Designing a Nanobody Against ParE

Our starting design is a nanobody modelled against the bacterial plasmid stabilization protein ParE, with its CDR1 and CDR3 loops lying on the target's helices. Every structure and binding outcome here is a computational prediction, not a measurement.

Target: MTAYGLSLAAEDDLRGIWRYTYDTWGAEQADKYFDQIEACCDAVGAGRARYKSFSALPDGVQIHRCERHYIVWLVGERPIIIAILHERMDFVQRLKDRF

Starting nanobody: QVQLVESGGGLVQAGGSLRLSCAASGRTLLFNAMGWFRQAQGKEREFVATIRLSDGSTYYTNSVKGRFTISRDDATNTVYLQMNSLKPEDTAIYYCAADVGNDDLDVTNPKRYAYWGQGTQVTVSS

This is the structural model for those sequences.
Amino acid sequence: MTAYGLSLAAEDDLRGIWRYTYDTWGAEQADKYFDQIEACCDAVGAGRARYKSFSALPDGVQIHRCERHYIVWLVGERPIIIAILHERMDFVQRLKDRF
Amino acid sequence: QVQLVESGGGLVQAGGSLRLSCAASGRTLLFNAMGWFRQAQGKEREFVATIRLSDGSTYYTNSVKGRFTISRDDATNTVYLQMNSLKPEDTAIYYCAADVGNDDLDVTNPKRYAYWGQGTQVTVSS
């Protein structure tokens, strides 16, 4: 049991990121990038991730930039990651269905 | 660090049955599908069966339909291939494979599958 949870939508985000990276740069880069993403997720779960809260986001939602993606989670004793979004994505549009 | 470990191969008489298992470990959360390919001596690796993990949809090559059944155990990250009514033509090394992604899967293309086991021998005698 990890120090954080993943929503079904966040799991799907991870699969798409892995596939895109694999198709573009191969398995070695996809695994390396995922090691970085997992380290960021671990930091979120441990309360060690530097985070921001925005007025446009609901109370209890925090965000951290990890490499080329933002990790978005619900705060709590065990944080729940609800999205992992590419830095160029429209956050408002992509998050509206995840609360 | 994904690892796929096949088991259950062996020698069986024609008409007999075997059940193959593929235990997956590591980053299995990412798997979109798991399946089986086989390679007979002197031949190319061919698609046998695949199960999509999101909805349990199954796919089979025509020569095994009605005889082979793929299934999974979510609790143990294990996929099974029940092989009934075995024929000498089923003799091959059977490989477990896993696909990662969230897009449409070309079940017959081995290049689509990112991870592979080391294989288990199935031999069907006359």

Numbering runs sequentially along each chain, not by an antibody scheme. In CDR1, R27 meets the target's acidic D31, D35 and E38, while L30 rests against its L14, W18 and F34. CDR3 covers the target's D12, R15, W18, R19 and Y22. Each candidate mutates the nanobody and is compared with the parent sequence, the best design so far.

Q: The nanobody's L29 touches target E11 and makes a backbone hydrogen bond to R15. Is L29->Y predicted to bind better, worse or the same?

A: Better, and it becomes the parent sequence. Tyrosine keeps the backbone bond, lies against target L14 and E38, and hydrogen-bonds to E38. Its ring and hydroxyl probably suit this boundary between greasy and acidic surface.

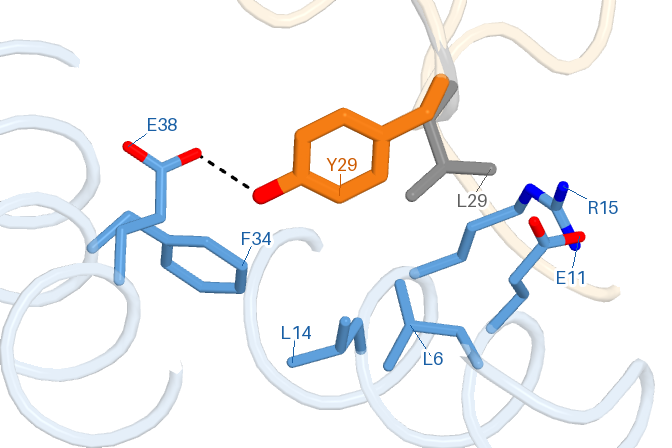
L29->Y near target E11, L14, R15 and E38, with the old side chain gray, the new one orange and target residues blue. Each close-up shows one of several predicted models, with close polar atoms joined by dashes; the description keeps to bonds found in a majority of the models.

Q: R27 and Y29 both hold target E38, while the nanobody's F31 only grazes R15. Do R27->L, Y29->P and F31->G leave the target more firmly bound in the model?

A: No, far less firmly, and no reliable pose emerges. Leucine cannot form salt bridges and proline has no hydroxyl, but we cannot apportion the blame.

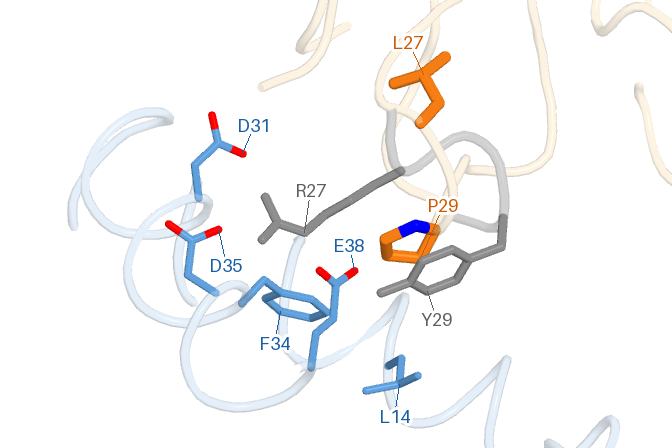
R27->L and Y29->P, overlaid on the parent's pose, near target L14, D31, D35 and E38.

Q: In CDR3, D99 forms a salt bridge with target R19, R112 bonds to R19 through the backbone, and D103 has no steady contact. D99->L, D103->G and R112->N: keep or toss?

A: Keep all three; predicted binding improves. N112 retains the backbone bond, while L99 and G103 make no lasting contact. Removing the positive charge beside R19 may outweigh the lost salt bridge, though no mutation is tested alone.

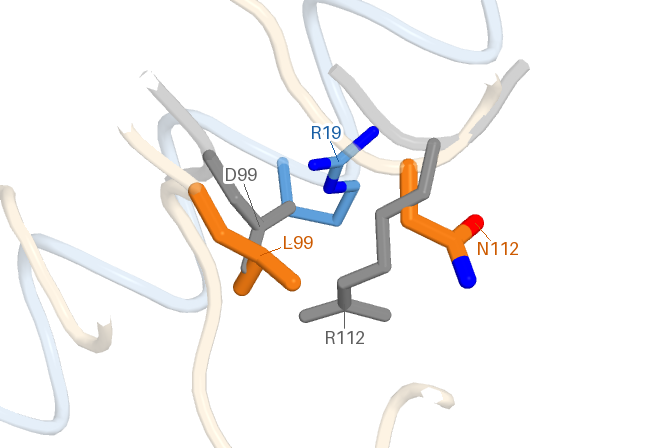
R112->N and D99->L beside target R19.

Q: Y29 hydrogen-bonds to target E38, N102 to D12, and N112 to R19. True or false: Y29->F, N102->G and N112->Y would favor binding in the model.

A: False; they strongly disfavor it. F29 touches target E11 and L14 but loses E38, and G102 and Y112 merely brush R19. Losing these polar links together is a plausible cause.

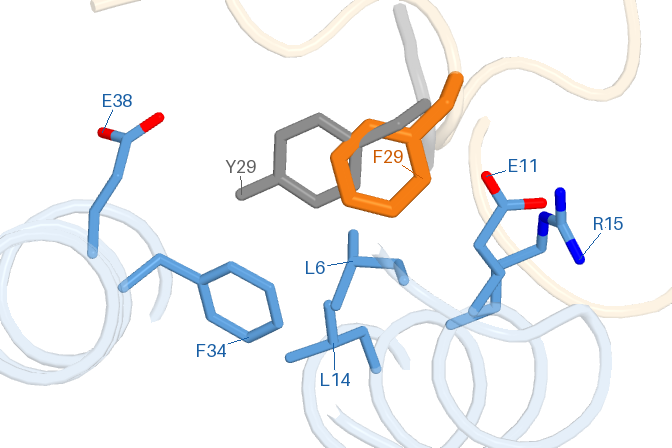
Y29->F among target E11, L14, R15 and E38.

Q: R27 bridges the target's acidic patch, F31 grazes its R15, and Y115 rests on its W18. Evaluate R27->K, F31->R and Y115->P: better binder, worse binder or equivalent?

A: A far worse binder by prediction, with no dependable pose. Lysine keeps the charge but lacks arginine's broad hydrogen-bonding head. That may matter, as may either other mutation.

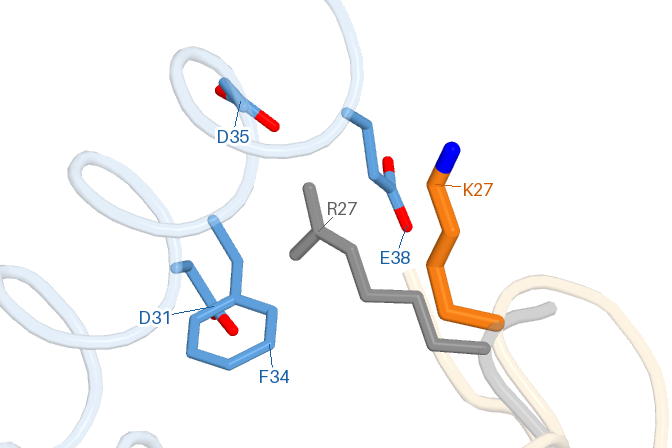
R27->K, overlaid on the parent's pose, near target D31, F34, D35 and E38.

Q: R27 forms salt bridges with target D31, D35 and E38 and leans on F34. Is R27->I alone predicted to be better, worse or the same?

A: Far worse. Isoleucine retains only the contact with target F34, and Y29 loses its hydrogen bond to E38. We can infer that hydrophobic contact cannot replace arginine's network among these acids.

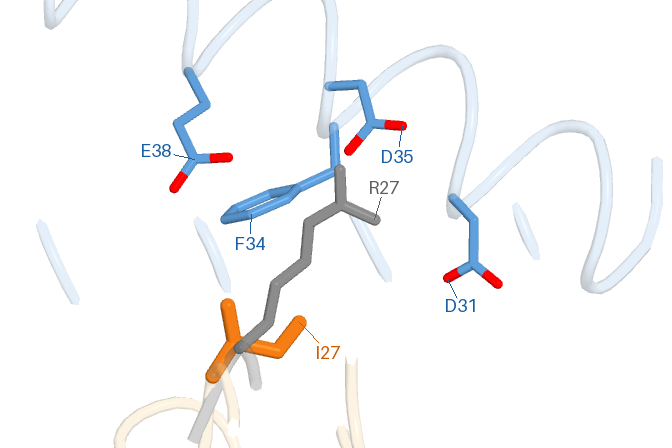
R27->I facing target D31, F34, D35 and E38.

Q: Y29 and N102 bond to target E38 and D12, while P110 has no steady contact. Do Y29->F, N102->G and P110->I give a firmer predicted grip?

A: No, a weaker one. F29 reaches target E11, L14 and F34, but the E38 and D12 bonds vanish, and I110 adds no contact. Both candidates pairing F29 with G102 lose ground, which casts suspicion on that pair without separating its members.

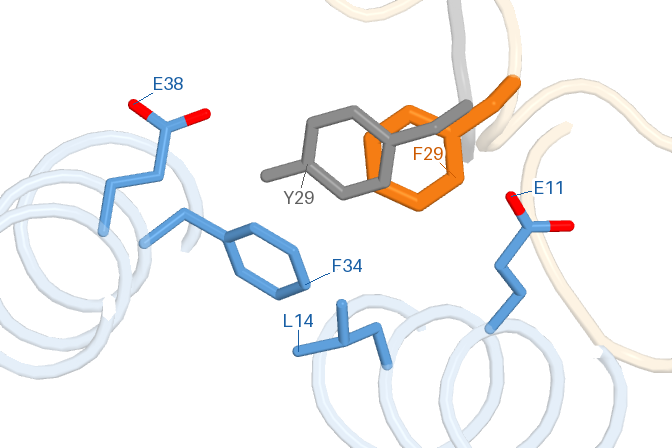
Y29->F beside target E11, L14, F34 and E38.

Q: The nanobody's L30 nestles among target L14, R15, W18 and F34. L30->F: keep or toss?

A: Toss; predicted binding worsens greatly, and the model cannot place the nanobody with confidence. Both side chains are hydrophobic, so the likely problem is shape: a rigid ring may not fit where leucine does.

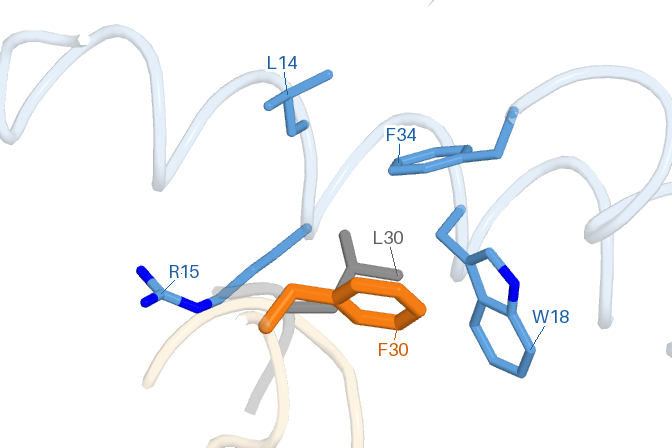
L30->F among target L14, R15, W18 and F34.

Q: L30 fills that same hollow, N32 skims target R15, and Y115 touches W18. True or false: L30->F, N32->D and Y115->R would favor predicted binding.

A: False; they disfavor it heavily, again without a trustworthy pose. L30->F does this by itself, so we learn little about its companions.

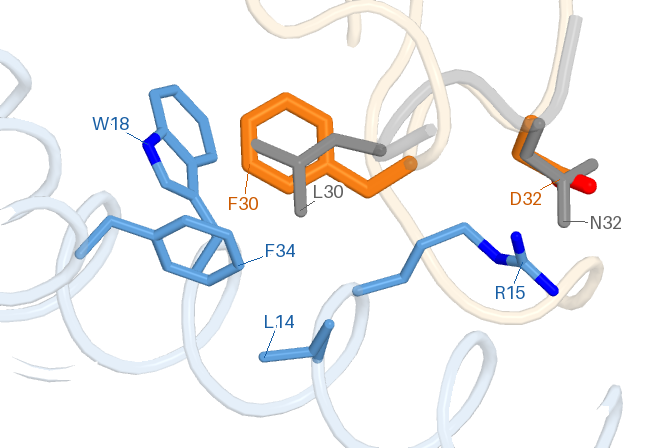
L30->F and N32->D near target L14, R15, W18 and F34.

Q: V100 lies against target W18, both V100 and N112 make backbone bonds to R19, and L99 has no stable contact. How do L99->G, V100->P and N112->S rate?

A: As a far worse predicted binder. P100 and S112 preserve those contacts, yet L30 slips from target L14 and R15, and N102 loses its bond to D12. Glycine and proline may reshape CDR3 and shift the whole fit.

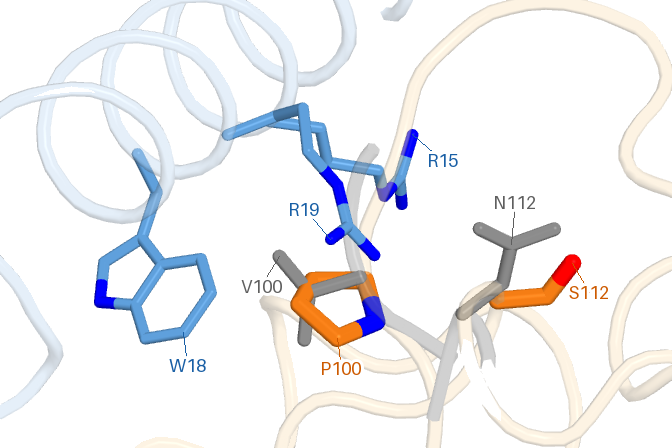
V100->P and N112->S near target R15, W18 and R19.

Q: N32 skims target R15, G101 skims R15 and R19, and Y115 rests on W18. Are N32->Y, G101->T and Y115->S predicted to be better, worse or the same?

A: Better, and all three enter the parent sequence. Y32 and T101 still make only glancing contact, and S115 leaves target W18. Elsewhere, L30 gains a backbone bond to target R15, V100 meets R15, and N102 meets G16 while losing its bond to D12. The benefit may come from subtle reseating, with no single mutation identifiable as the cause.

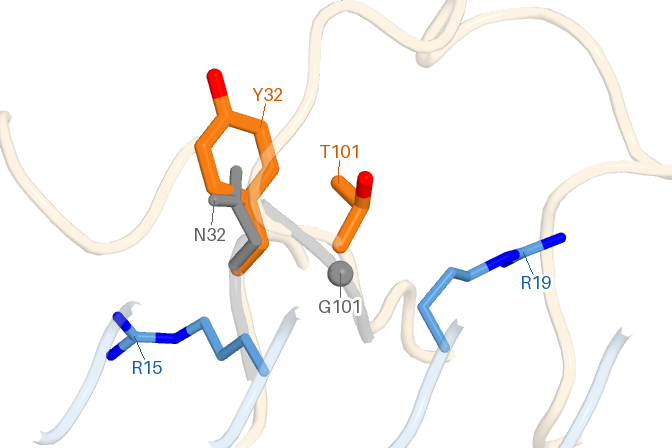
G101->T and N32->Y beside target R15 and R19.

Q: A114 touches target W18 and Y22, while L53 in CDR2 and V107 in CDR3 have no steady contact. Do L53->S, V107->P and A114->V bind more firmly in the model?

A: No, about as firmly, so the parent sequence stays. V114 touches the same aromatic rings, and S53 and P107 stay off the target, which fits the neutral result.

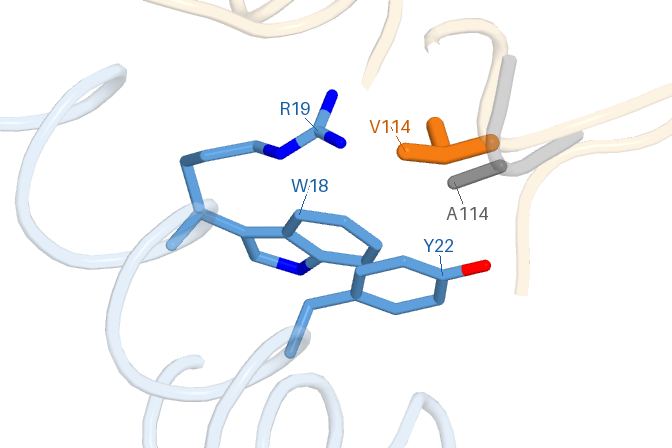
A114->V near target W18, R19 and Y22.

Q: Y32 grazes target R15, L105 lies against R19, and A114 meets W18 and Y22. Y32->M, L105->F and A114->K: keep or toss?

A: Toss; predicted binding falls sharply. M32 settles against target R15, but F105 loses R19 and L30 loses its backbone bond. K114 gains a salt bridge to target D23 while leaving W18 and bringing positive charge near R19. Those costs seem to outweigh the new bridge.

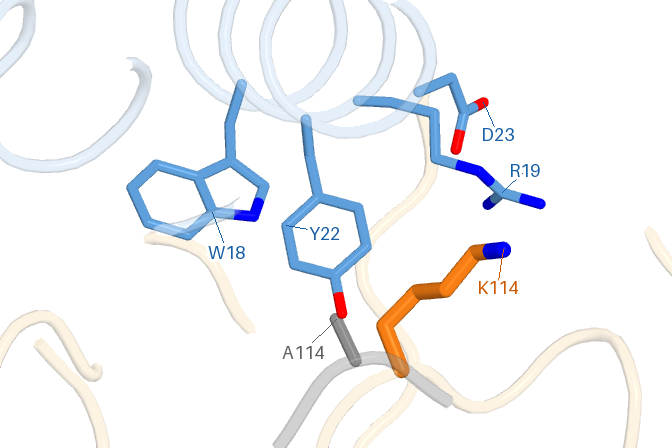
A114->K among target W18, R19, Y22 and D23.

Q: R27 and Y29 engage the target's acidic patch, and V100 touches its R15 and W18. True or false: R27->F, Y29->H and V100->I would favor modelled binding.

A: False; they strongly disfavor it. I100 keeps valine's contacts, but F27 touches only target L14 and F34, and H29 retains just the backbone bond to R15. Abandoning the acids is the likeliest cause, echoing R27->I.

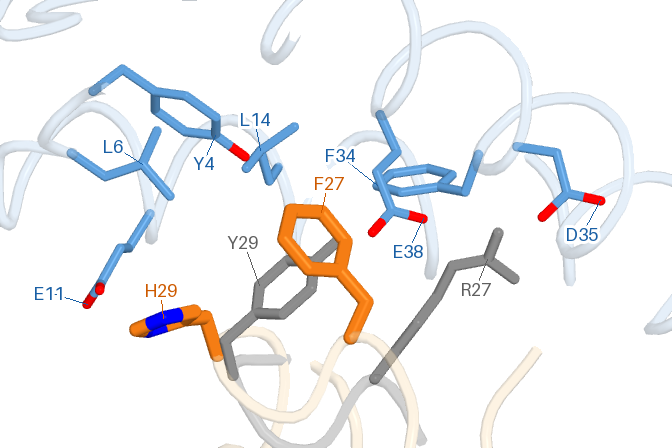
R27->F and Y29->H near target L14, F34, D35 and E38.

Q: Y29 spans target L14 and E38, V100 meets R15 and W18, and L105 meets R19. Evaluate Y29->V, V100->L and L105->S: better, worse or equivalent?

A: Far worse in prediction, with no convincing pose. Valine lacks tyrosine's reach and hydroxyl, though the CDR3 mutations could also be responsible.

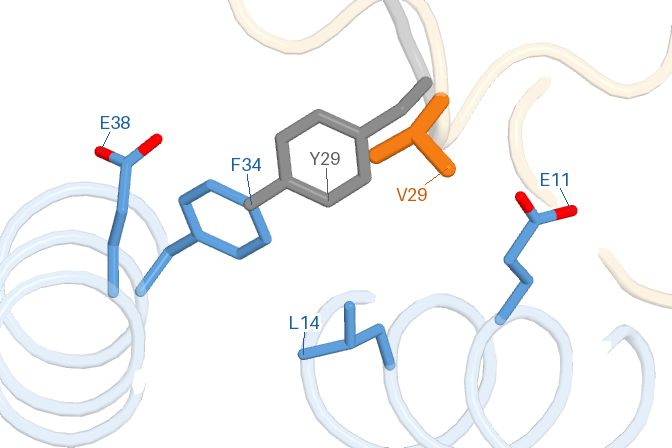
Y29->V near target E11, L14, F34 and E38.

Q: L30 sits in the target's hydrophobic hollow, T101 brushes its R15 and R19, and N102 touches its D12 and G16. Are L30->S, T101->W and N102->D predicted to be better, worse or the same?

A: Far worse, and the placement is unreliable. Serine could leave the hollow unfilled, tryptophan could crowd the interface, and aspartate could repel target D12.

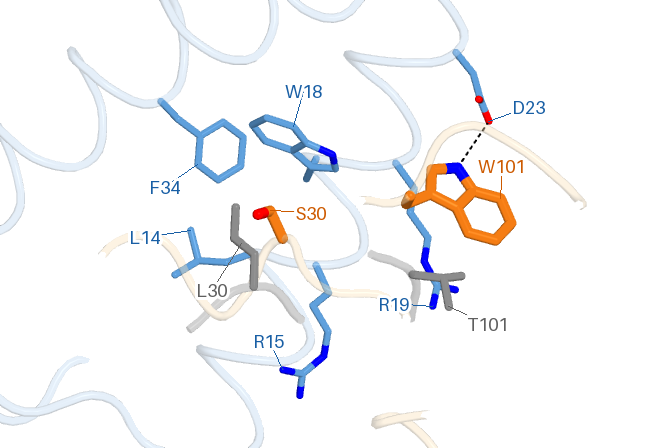
L30->S and T101->W near target L14, R15, W18, R19 and F34.

Q: R27 pairs with the target's acids, T101 skims its R15 and R19, and L105 rests on R19. Do R27->K, T101->W and L105->T tighten the predicted hold?

A: No, they loosen it greatly, leaving no well-defined pose. K27 and W101 each appear in another poor candidate, but never alone, so either remains only a suspect.

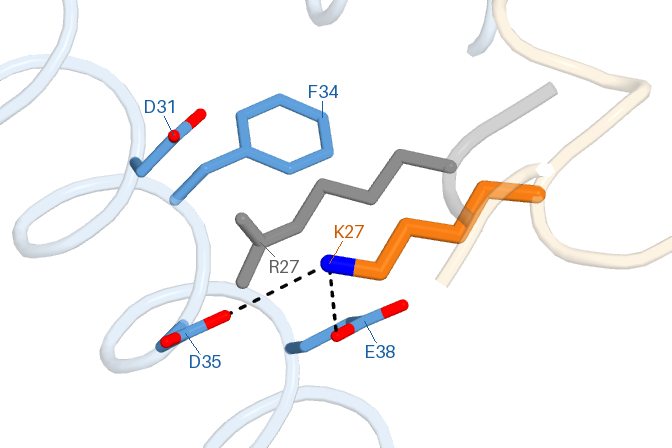
R27->K facing target D31, F34, D35 and E38.

Q: A114 lies against target W18 and Y22. A114->V by itself: keep or toss?

A: Either; predicted binding is about the same, and the parent sequence stands. Valine keeps both contacts, while L105 loses touch with target R19. The site apparently accepts a little more bulk without rewarding it.

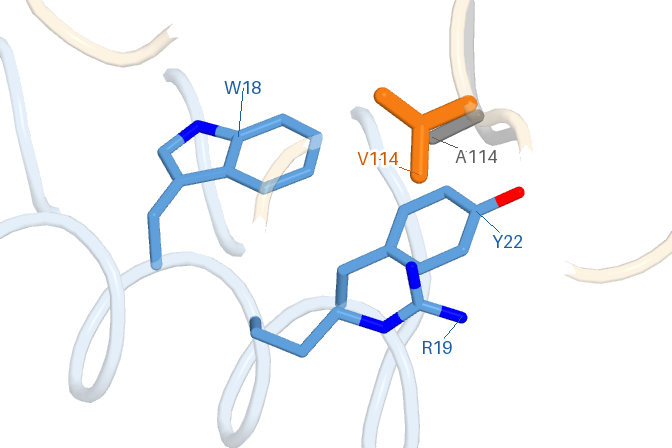
A114->V beside target W18, R19 and Y22.

The best design overall carries L29->Y, N32->Y, D99->L, G101->T, D103->G, R112->N and Y115->S. It is predicted to bind far better than the start, although its modelled interface is only moderately confident.

Final nanobody: QVQLVESGGGLVQAGGSLRLSCAASGRTYLFYAMGWFRQAQGKEREFVATIRLSDGSTYYTNSVKGRFTISRDDATNTVYLQMNSLKPEDTAIYYCAALVTNGDLDVTNPKNYASWGQGTQVTVSS

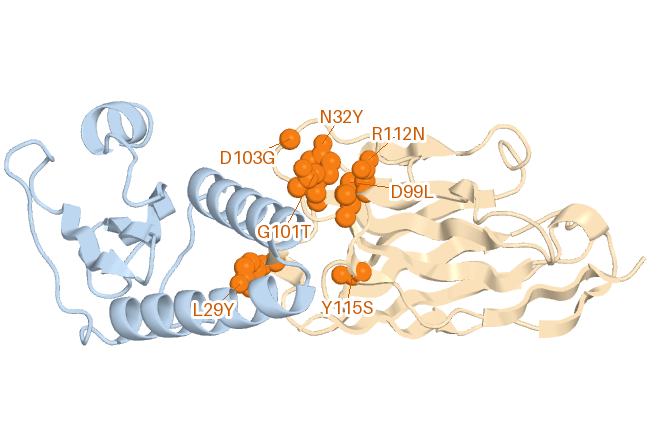
The final complex, with the target pale blue, the nanobody pale orange and side chains that differ from the start as orange spheres.

So what does ParE want? In CDR1, the predictions favor arginine at 27 against the target's D31, D35 and E38, tyrosine at 29 linking its L14 and E38, and leucine at 30 among its L14, R15, W18 and F34. These positions have the clearest support, because each is tested by a single mutation.

In CDR3, the predictions favor alanine or valine at 114 against target W18 and Y22. With less certainty, they favor valine at 100 against target R15 and W18, asparagine at 102 beside D12 and G16, and leucine at 105 and a neutral asparagine at 112 beside R19. They argue against a hydrophobic residue at 27 or a bulky ring at 30 and, more tentatively, against losing the hydroxyl at 29 or placing positive charge near the target's R19.